# Fitting a nanobody to a pentapeptide repeat protein

The binding site on this Bradyrhizobium pentapeptide repeat-containing protein is mostly loops, where leucines and methionines lie among arginines and exposed backbone. A binder must cover the greasy side chains while satisfying their polar neighbours.

Target: MMFAELAGVDMTEADFYWAMFHEAVLEDAILAGCDLRGATFNDANLRRADLRGANAVSELPNWRLTCFRGADLTDARLAGARLSGATYDRRTVFPRGFKPDQAGMMPLIGKLRP

Starting nanobody: QVQLQESGGGLVQAGGSLRLSCAASGTIISENTTGWYRQAPGKEREFVATIESDGEIEYADSVKGRFTISRDNAKNTVYLQMNSLKPEDTAVYYCAVIKEDESEPGPYYAYWGQGTQVTVSS

Backbone model:
């Protein structure tokens, strides 16, 4: 799935457990109700993506974290999404008014890449 | 092979202090992100504090100004100094080391200790 071109694709309620979407183009994609536990969205374009009701919890007692570091979630729909333990950093862009700390997300800030 | 041993939990009155320790083996804490997380009964595990390999520190808003994370690299140990404790801080506290998979960008793995109980009485 890395570098995948999936803009606008309807993937409602799909199983993406541990899927890797690094740098994927997912703008306007429909991921509502998906199982995203342990999935990685590093630097992915999720602009206007529909994530309503998705399960993006970092699985417990698992050792693989759901990751949104560097992801662009501008105008994404996150109502009902479960995000507890999912990671983000300073480059992650959230929809207006979204508060990652209130969603139980975990900052991983100090790791930088060139 | 990563092993984390938490200690220092216990029962304390509100307003009191505790210091948690987490000794690590099988990994070097100064080369990874290390942190503290907690889980109250019936709730999901939540972030408390992290210290990154470069020394960057983050705290959950609920503990800012009351808790301090630090590490002793010579002892391969991370600490959580908890001051001004409240009944809401009652939880099992877990130490974690967060490692990045060197062969792939982006996947992060958490290795957990067994946890130590902190109980704050009113």
């Amino acid at each position: 799935m890395m570098f995948a071109e999936l803009a606008g694709v309807d993937m409602t309620e799909a199983d993406f457990y541990w899927a890797m979407f690094h740098e994927a183009v997912l703008e306007d994609a429909i991921l509502a109700g998906c199982d995203l536990r342990g999935a990685t969205f590093n630097d992915a374009n999720l602009r206007r993506a529909d994530l309503r009701g998705a399960n993006a919890v970092s699985e417990l007692p698992n050792w693989r974290l759901t990751c949104f570091r560097g992801a662009d979630l501008t105008d994404a729909r996150l109502a009902g999404a479960r995000l507890s333990g999912a990671t983000y950093d300073r480059r992650t862009v959230f929809p207006r008014g979204f508060k990652p700390d209130q969603a139980g997300m975990m900052p991983l800030i100090g790791k930088l890449r060139p | 092979q990563v092993q984390l041993q938490e200690s220092g939990g216990g029962l304390v009155q509100a307003g009191g202090s505790l210091r948690l320790s987490c000794a690590a083996s099988g990994t070097i804490i100064s080369e990874n992100t290390t942190g503290w997380y907690r889980q109250a009964p019936g709730k999901e595990r939540e972030f408390v504090a992290t210290i990154e390999s470069d020394g960057e520190i983050e705290y959950a808003d609920s503990v800012k100004g009351r808790f301090t994370i630090s590490r002793d690299n010579a002892k391969n140990t991370v600490y959580l100094q908890m001051n001004s404790l409240k009944p809401e801080d009652t939880a099992v506290y877990y130490c974690a080391v967060i490692k990045e998979d060197e062969s792939e960008p982006g996947p992060y793995y958490a290795y957990w200790g067994q946890g130590t109980q902190v109980t704050v009485s009113s």

Nothing here is measured in a lab: all structures and outcomes are computed predictions. Each mutant is compared with the parent sequence, the best binder so far. Numbering is sequential along each chain, not by an antibody scheme.

## 1. D54F and Y108F

In CDR2, Asp54 has no steady contact. In CDR3, Tyr108 pairs backbones with target Leu65, rests against Leu65, Cys67, Arg69 and Leu108, and hydrogen-bonds to Arg69. The mutant is predicted to keep the parent sequence's affinity. Phe108 retains the backbone pairing and most packing, suggesting the hydroxyl is dispensable; Phe54 only grazes target Lys111.

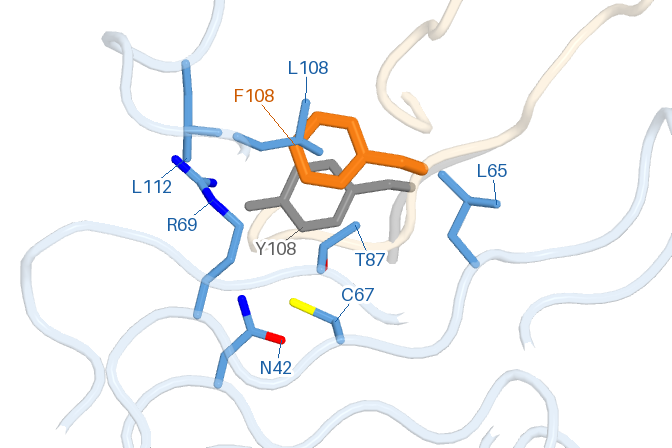
Y108F, with the old side chain gray, the new orange, and target residues including Leu65 and Arg69 blue. Dashes in these pictures mark polar contacts in a single prediction; the text follows the consensus of the predictions, so the two can differ.

## 2. G106V and Y109P

In CDR3, Gly106 brushes target His22 and Tyr109 lies against target Arg64. Modelling suggests far poorer binding. No reliable pose emerges, but proline may distort the backbone between binder residues 108 and 110, which both hydrogen-bond to the target.

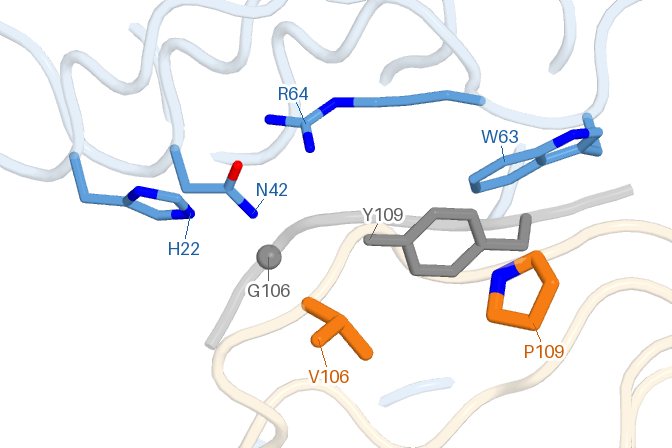
G106V and Y109P laid onto the parent's pose, with target His22 and Arg64.

## 3. G106P and Y109M

The same binder positions, beside target His22 and Arg64, become proline and methionine. This leaves the predicted hold as it was. Pro106 meets target His22 and Asn42, and Met109 covers target Trp63 and Arg64, so position 109 apparently needs no ring.

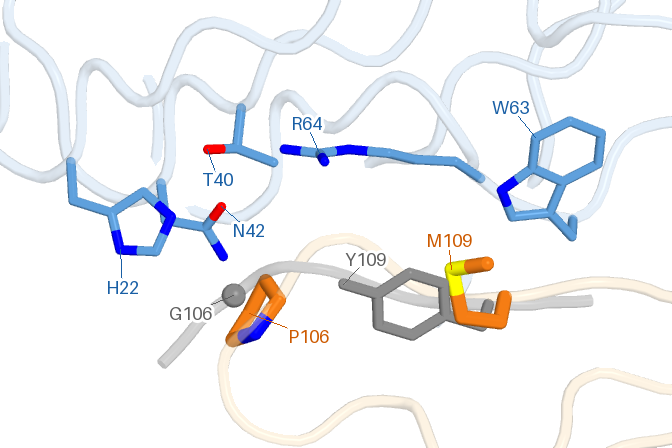
G106P and Y109M with target His22, Asn42, Trp63 and Arg64.

## 4. E100Y and E104V

Consider two CDR3 glutamates: Glu100 lacks a steady partner and Glu104 grazes target Met20. Replacing them doesn't change predicted binding. Val104 settles against that methionine, apparently to little benefit, while Tyr100 finds no partner.

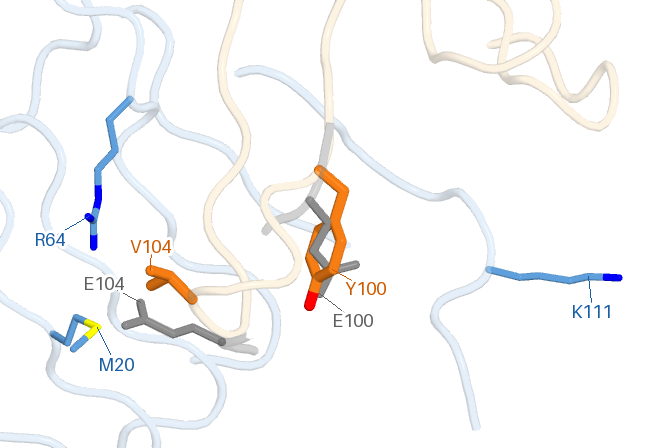
E100Y and E104V with target Met20, Arg64 and Lys111.

## 5. P105K and A110G

In CDR3, Pro105 skims target Met20 and His22, while Ala110 pairs backbones with target Trp63 and touches Leu65. The mutant is expected to match the parent's affinity. The pose shifts, and Gly110 bonds to the backbones of target Asn62 and Trp63, perhaps offsetting the lost methyl contact.

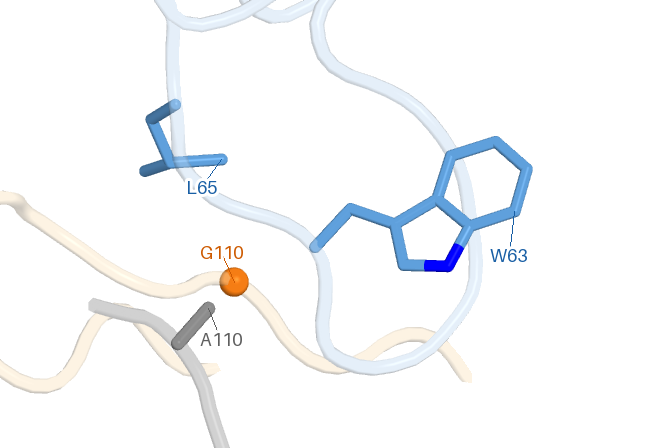
A110G with target Trp63 and Leu65.

## 6. T33D and A110S

Thr33 in CDR1 rests on target Leu108, and the binder's Ala110 on target Leu65. Computation suggests poorer binding. No dependable pose shows why, though greater polarity beside two leucines is a plausible cost.

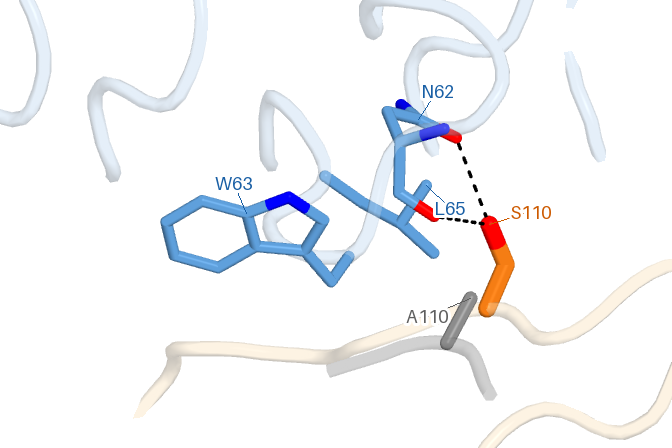
A110S with target Asn62, Trp63 and Leu65.

## 7. I98P and Y108R

Ile98 in CDR3 covers target Leu65, Met106 and Leu108, sharing both leucines with the binder's Tyr108. These substitutions leave the predicted hold much looser. The binder cannot be placed confidently. Proline may bend the base of CDR3, and arginine may be repelled by target Arg69.

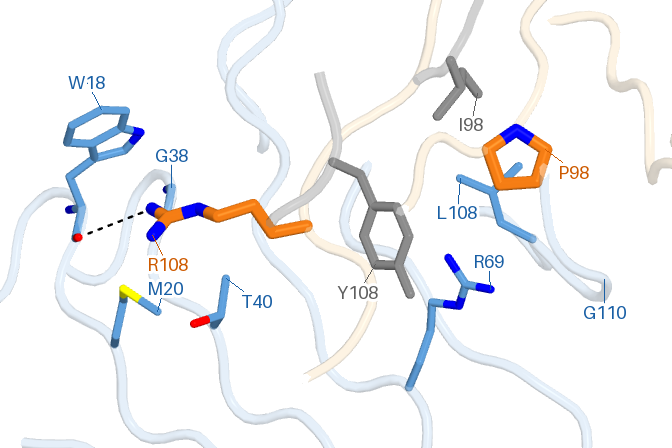
I98P and Y108R with target Trp18, Met20, Arg69 and Leu108.

## 8. E100K and Y108L

Take the binder's unengaged Glu100 and its Tyr108, which contacts target Leu65, Cys67, Arg69 and Leu108. The substitutions don't alter predicted binding. Binder Leu108 keeps the backbone pairing and touches target Leu65 and Arg69, so a smaller hydrophobic residue seems sufficient here.

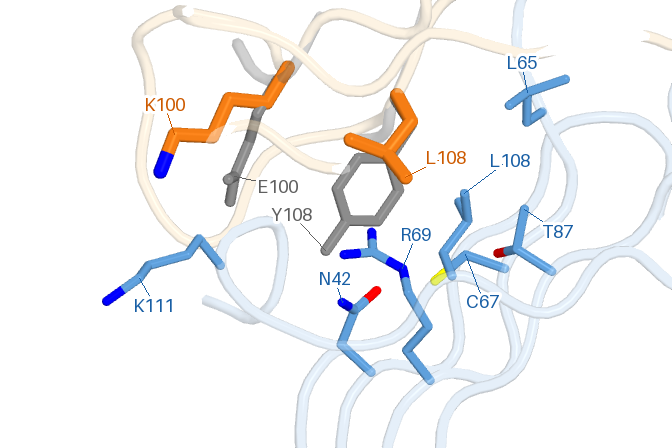
E100K and Y108L with target Leu65, Arg69 and Lys111.

## 9. E31I and P107V

Glu31 in CDR1 has no steady contact, and Pro107 in CDR3 leans on target Arg64. The mutant is predicted to gain affinity and becomes the parent sequence. Val107 keeps that contact, Ile31 stays unengaged, and the backbone of Gly106 now hydrogen-bonds to target Asn42. Removing proline may let the loop settle, although neither substitution is tested alone.

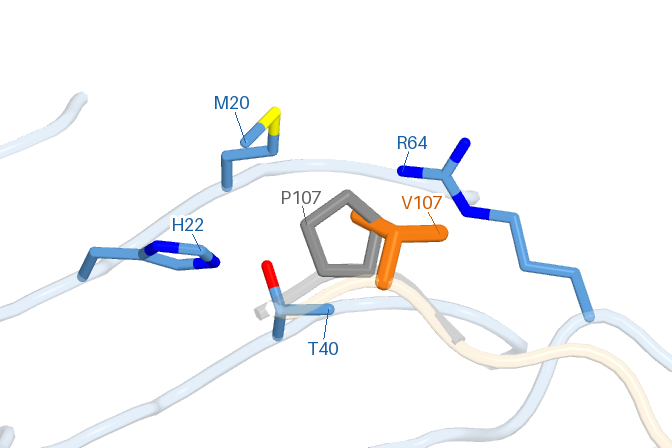
P107V with target Met20, His22, Thr40 and Arg64.

## 10. Y108L and A110G

Binder Tyr108 and Ala110 both press on target Leu65. Modelling suggests poorer binding. Both positions keep their backbone bonds, but Gly110 loses target Leu65, and the new leucine trades target Cys67, Arg69 and Leu108 for Thr87 and Leu112. Each substitution appears in an earlier neutral mutant, so trimming both may remove too much packing.

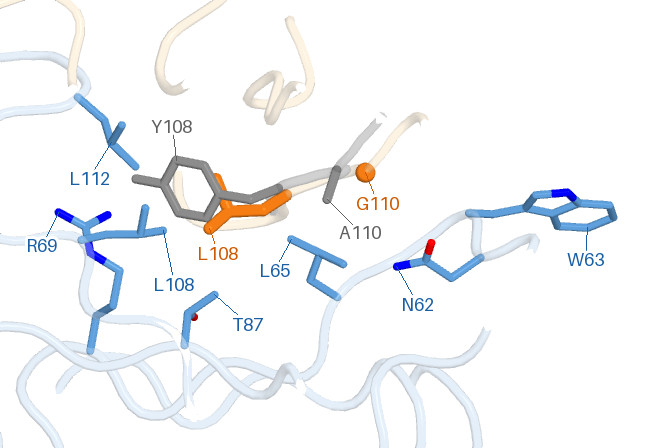
Y108L and A110G with target Trp63, Leu65, Thr87 and Leu112.

## 11. E104L and V107K

Binder Glu104 now rests on target Met20, and binder Val107 on target Arg64. The pair of substitutions leaves the modelled hold far looser. Lys107 reaches instead to the backbones of target Trp18 and Gly38, Leu104 scarcely meets the methionine, and the bond to target Asn42 disappears. Lysine may be pulling the loop out of position.

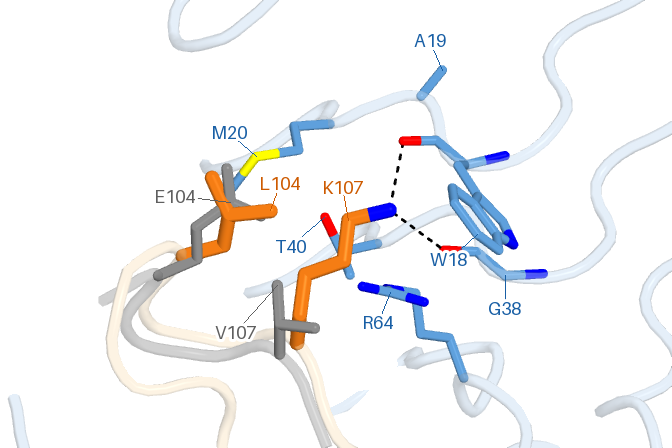
E104L and V107K with target Trp18, Met20, Gly38 and Arg64.

## 12. Y109F and A110T

Consider binder Tyr109, against target Arg64, and Ala110, against target Trp63 and Leu65. These substitutions hurt predicted binding. Phe109 covers target Trp63 and Arg64, but Thr110 loses the leucine and moves its backbone bond to target Asn62. A branched side chain may fit poorly there.

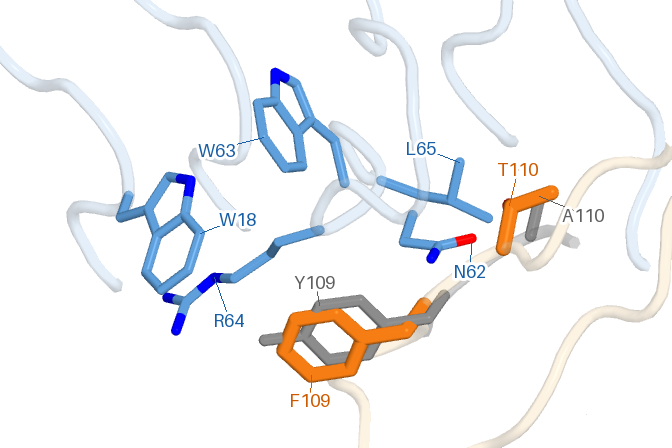
Y109F and A110T with target Asn62, Trp63, Arg64 and Leu65.

## 13. G106T and Y109S

Binder Gly106 bonds to target Asn42, and Tyr109 lies along target Arg64. The mutant is expected to lose affinity. Both new residues make only glancing contacts, so the lost bond, the lost packing or both may be responsible.

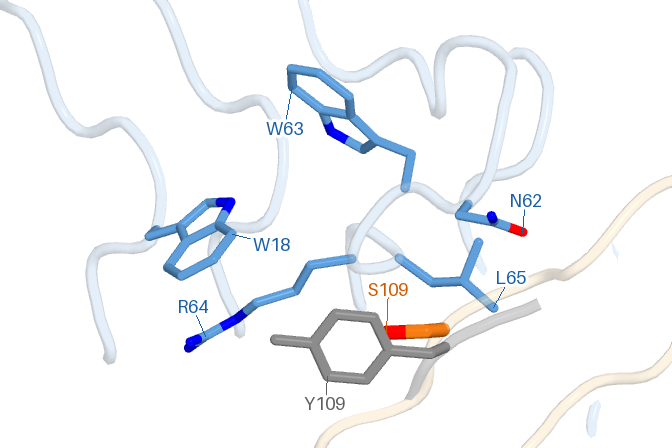
Y109S with target Trp63, Arg64 and Leu65.

## 14. N32Q and Y108I

Asn32 in CDR1 has no steady partner, while Tyr108 sits among target Leu65, Cys67, Arg69 and Leu108. Computation suggests better binding, and this mutant becomes the parent sequence. Gln32 hydrogen-bonds to the backbone of target Pro114. Ile108 keeps the backbone pairing and nestles among target Leu65, Leu108 and Leu112, and framework Arg45 gains a bond to target Ser58. Glutamine's reach and isoleucine's hydrophobic fit could each contribute.

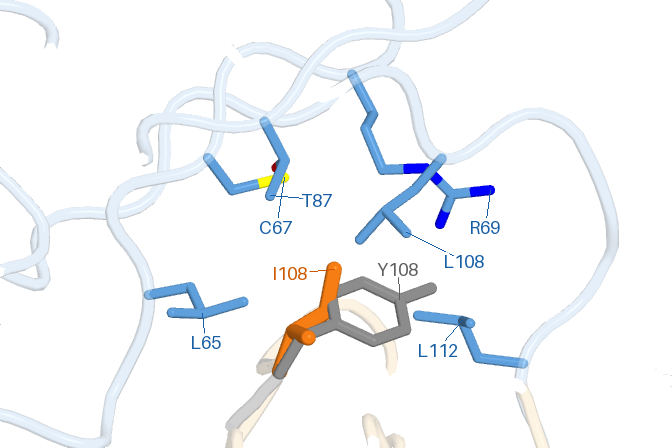
Y108I with target Leu65, Arg69, Leu108 and Leu112.

## 15. S53E and I98V

Ser53 in CDR2 grazes target Arg113, and Ile98 covers target Met106, Leu108 and Leu112. The substitutions leave the predicted hold unchanged. Glu53 forms a salt bridge with that arginine, while Val98 retains only target Leu108. Either the effects cancel or both are small.

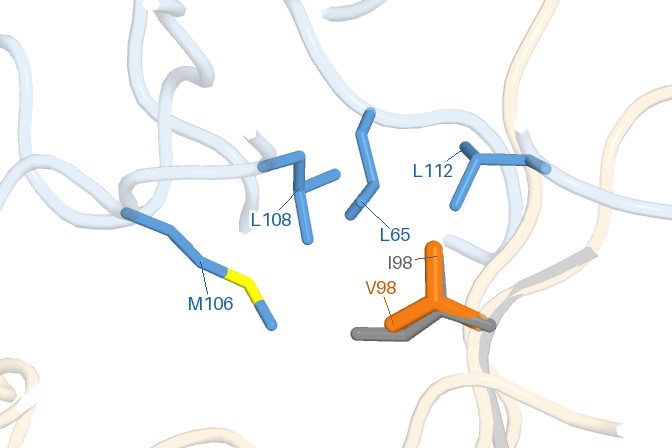
I98V with target Leu65, Met106, Leu108 and Leu112.

## 16. S53E and D101S

Take binder Ser53, near target Arg113, with CDR3's unengaged Asp101. Replacing them makes no predicted difference to binding. The Glu53 salt bridge forms again with Ile98 intact, and Ser101 finds no partner. The bridge probably adds little, perhaps because water competes for both charges.

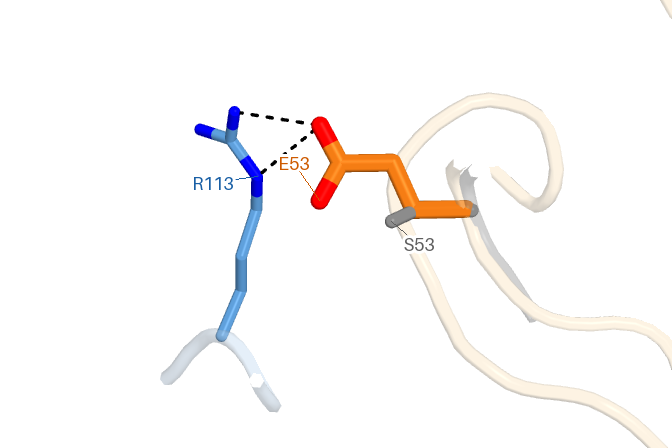
S53E with target Arg113.

## 17. E100W and G106L

Binder Glu100 now touches target Leu112 and pairs backbones with Arg113, while Gly106 bonds to target Asn42. The mutant is predicted to lose affinity. Trp100 spreads over target Leu112, Arg113 and Pro114, and Leu106 over target Met20, His22 and Asn42. Both backbone bonds vanish, as do hydrogen bonds from binder Gln32, Arg45 and Asp61, and the added packing apparently cannot compensate.

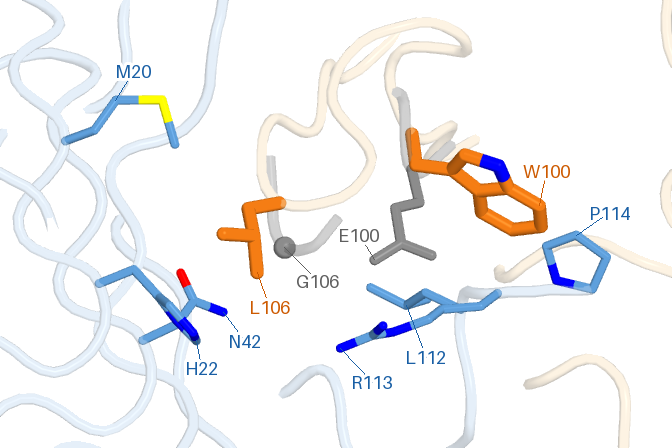
E100W and G106L with target His22, Asn42, Leu112 and Arg113.

## What this target wants

The best design is mutant 14, carrying E31I, N32Q, P107V and Y108I. It is predicted to bind far better than the start, with moderate confidence in its interface.

Final sequence: QVQLQESGGGLVQAGGSLRLSCAASGTIISIQTTGWYRQAPGKEREFVATIESDGEIEYADSVKGRFTISRDNAKNTVYLQMNSLKPEDTAVYYCAVIKEDESEPGVIYAYWGQGTQVTVSS

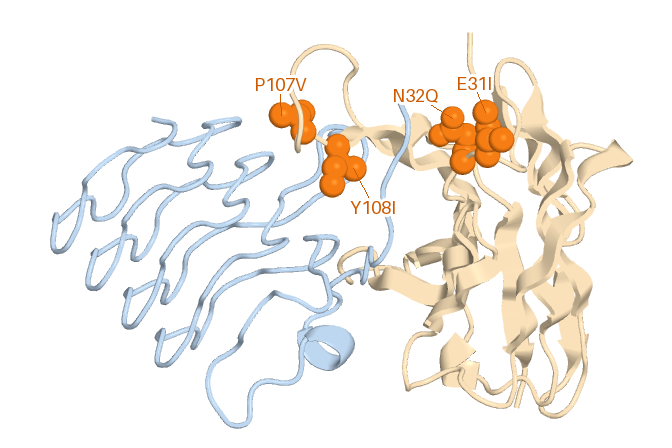
The final complex, target pale blue and binder pale orange, with changed side chains as orange spheres.

The predictions favor a CDR3 whose positions 108 and 110 pair backbones with target Leu65 and Trp63. They favor hydrophobic side chains at binder positions 98 and 108 against the target's leucines, alanine at 110, valine at 107, and enough bulk at 109 to cover target Arg64. Binder Gln32, Glu100 and Gly106 supply surrounding hydrogen bonds. Framework Tyr37 and Phe47 cover target Met106, and binder Glu44 and Glu56 pair with target Arg82 and Arg90, though these positions are untested.

The predictions disfavor mutants with proline at binder position 98 or 109, positive charge at 107 or 108, or more polar residues at 33 and 110, although paired substitutions leave individual blame uncertain. Overall, they favor preserving backbone hydrogen bonds over adding bulk or another salt bridge.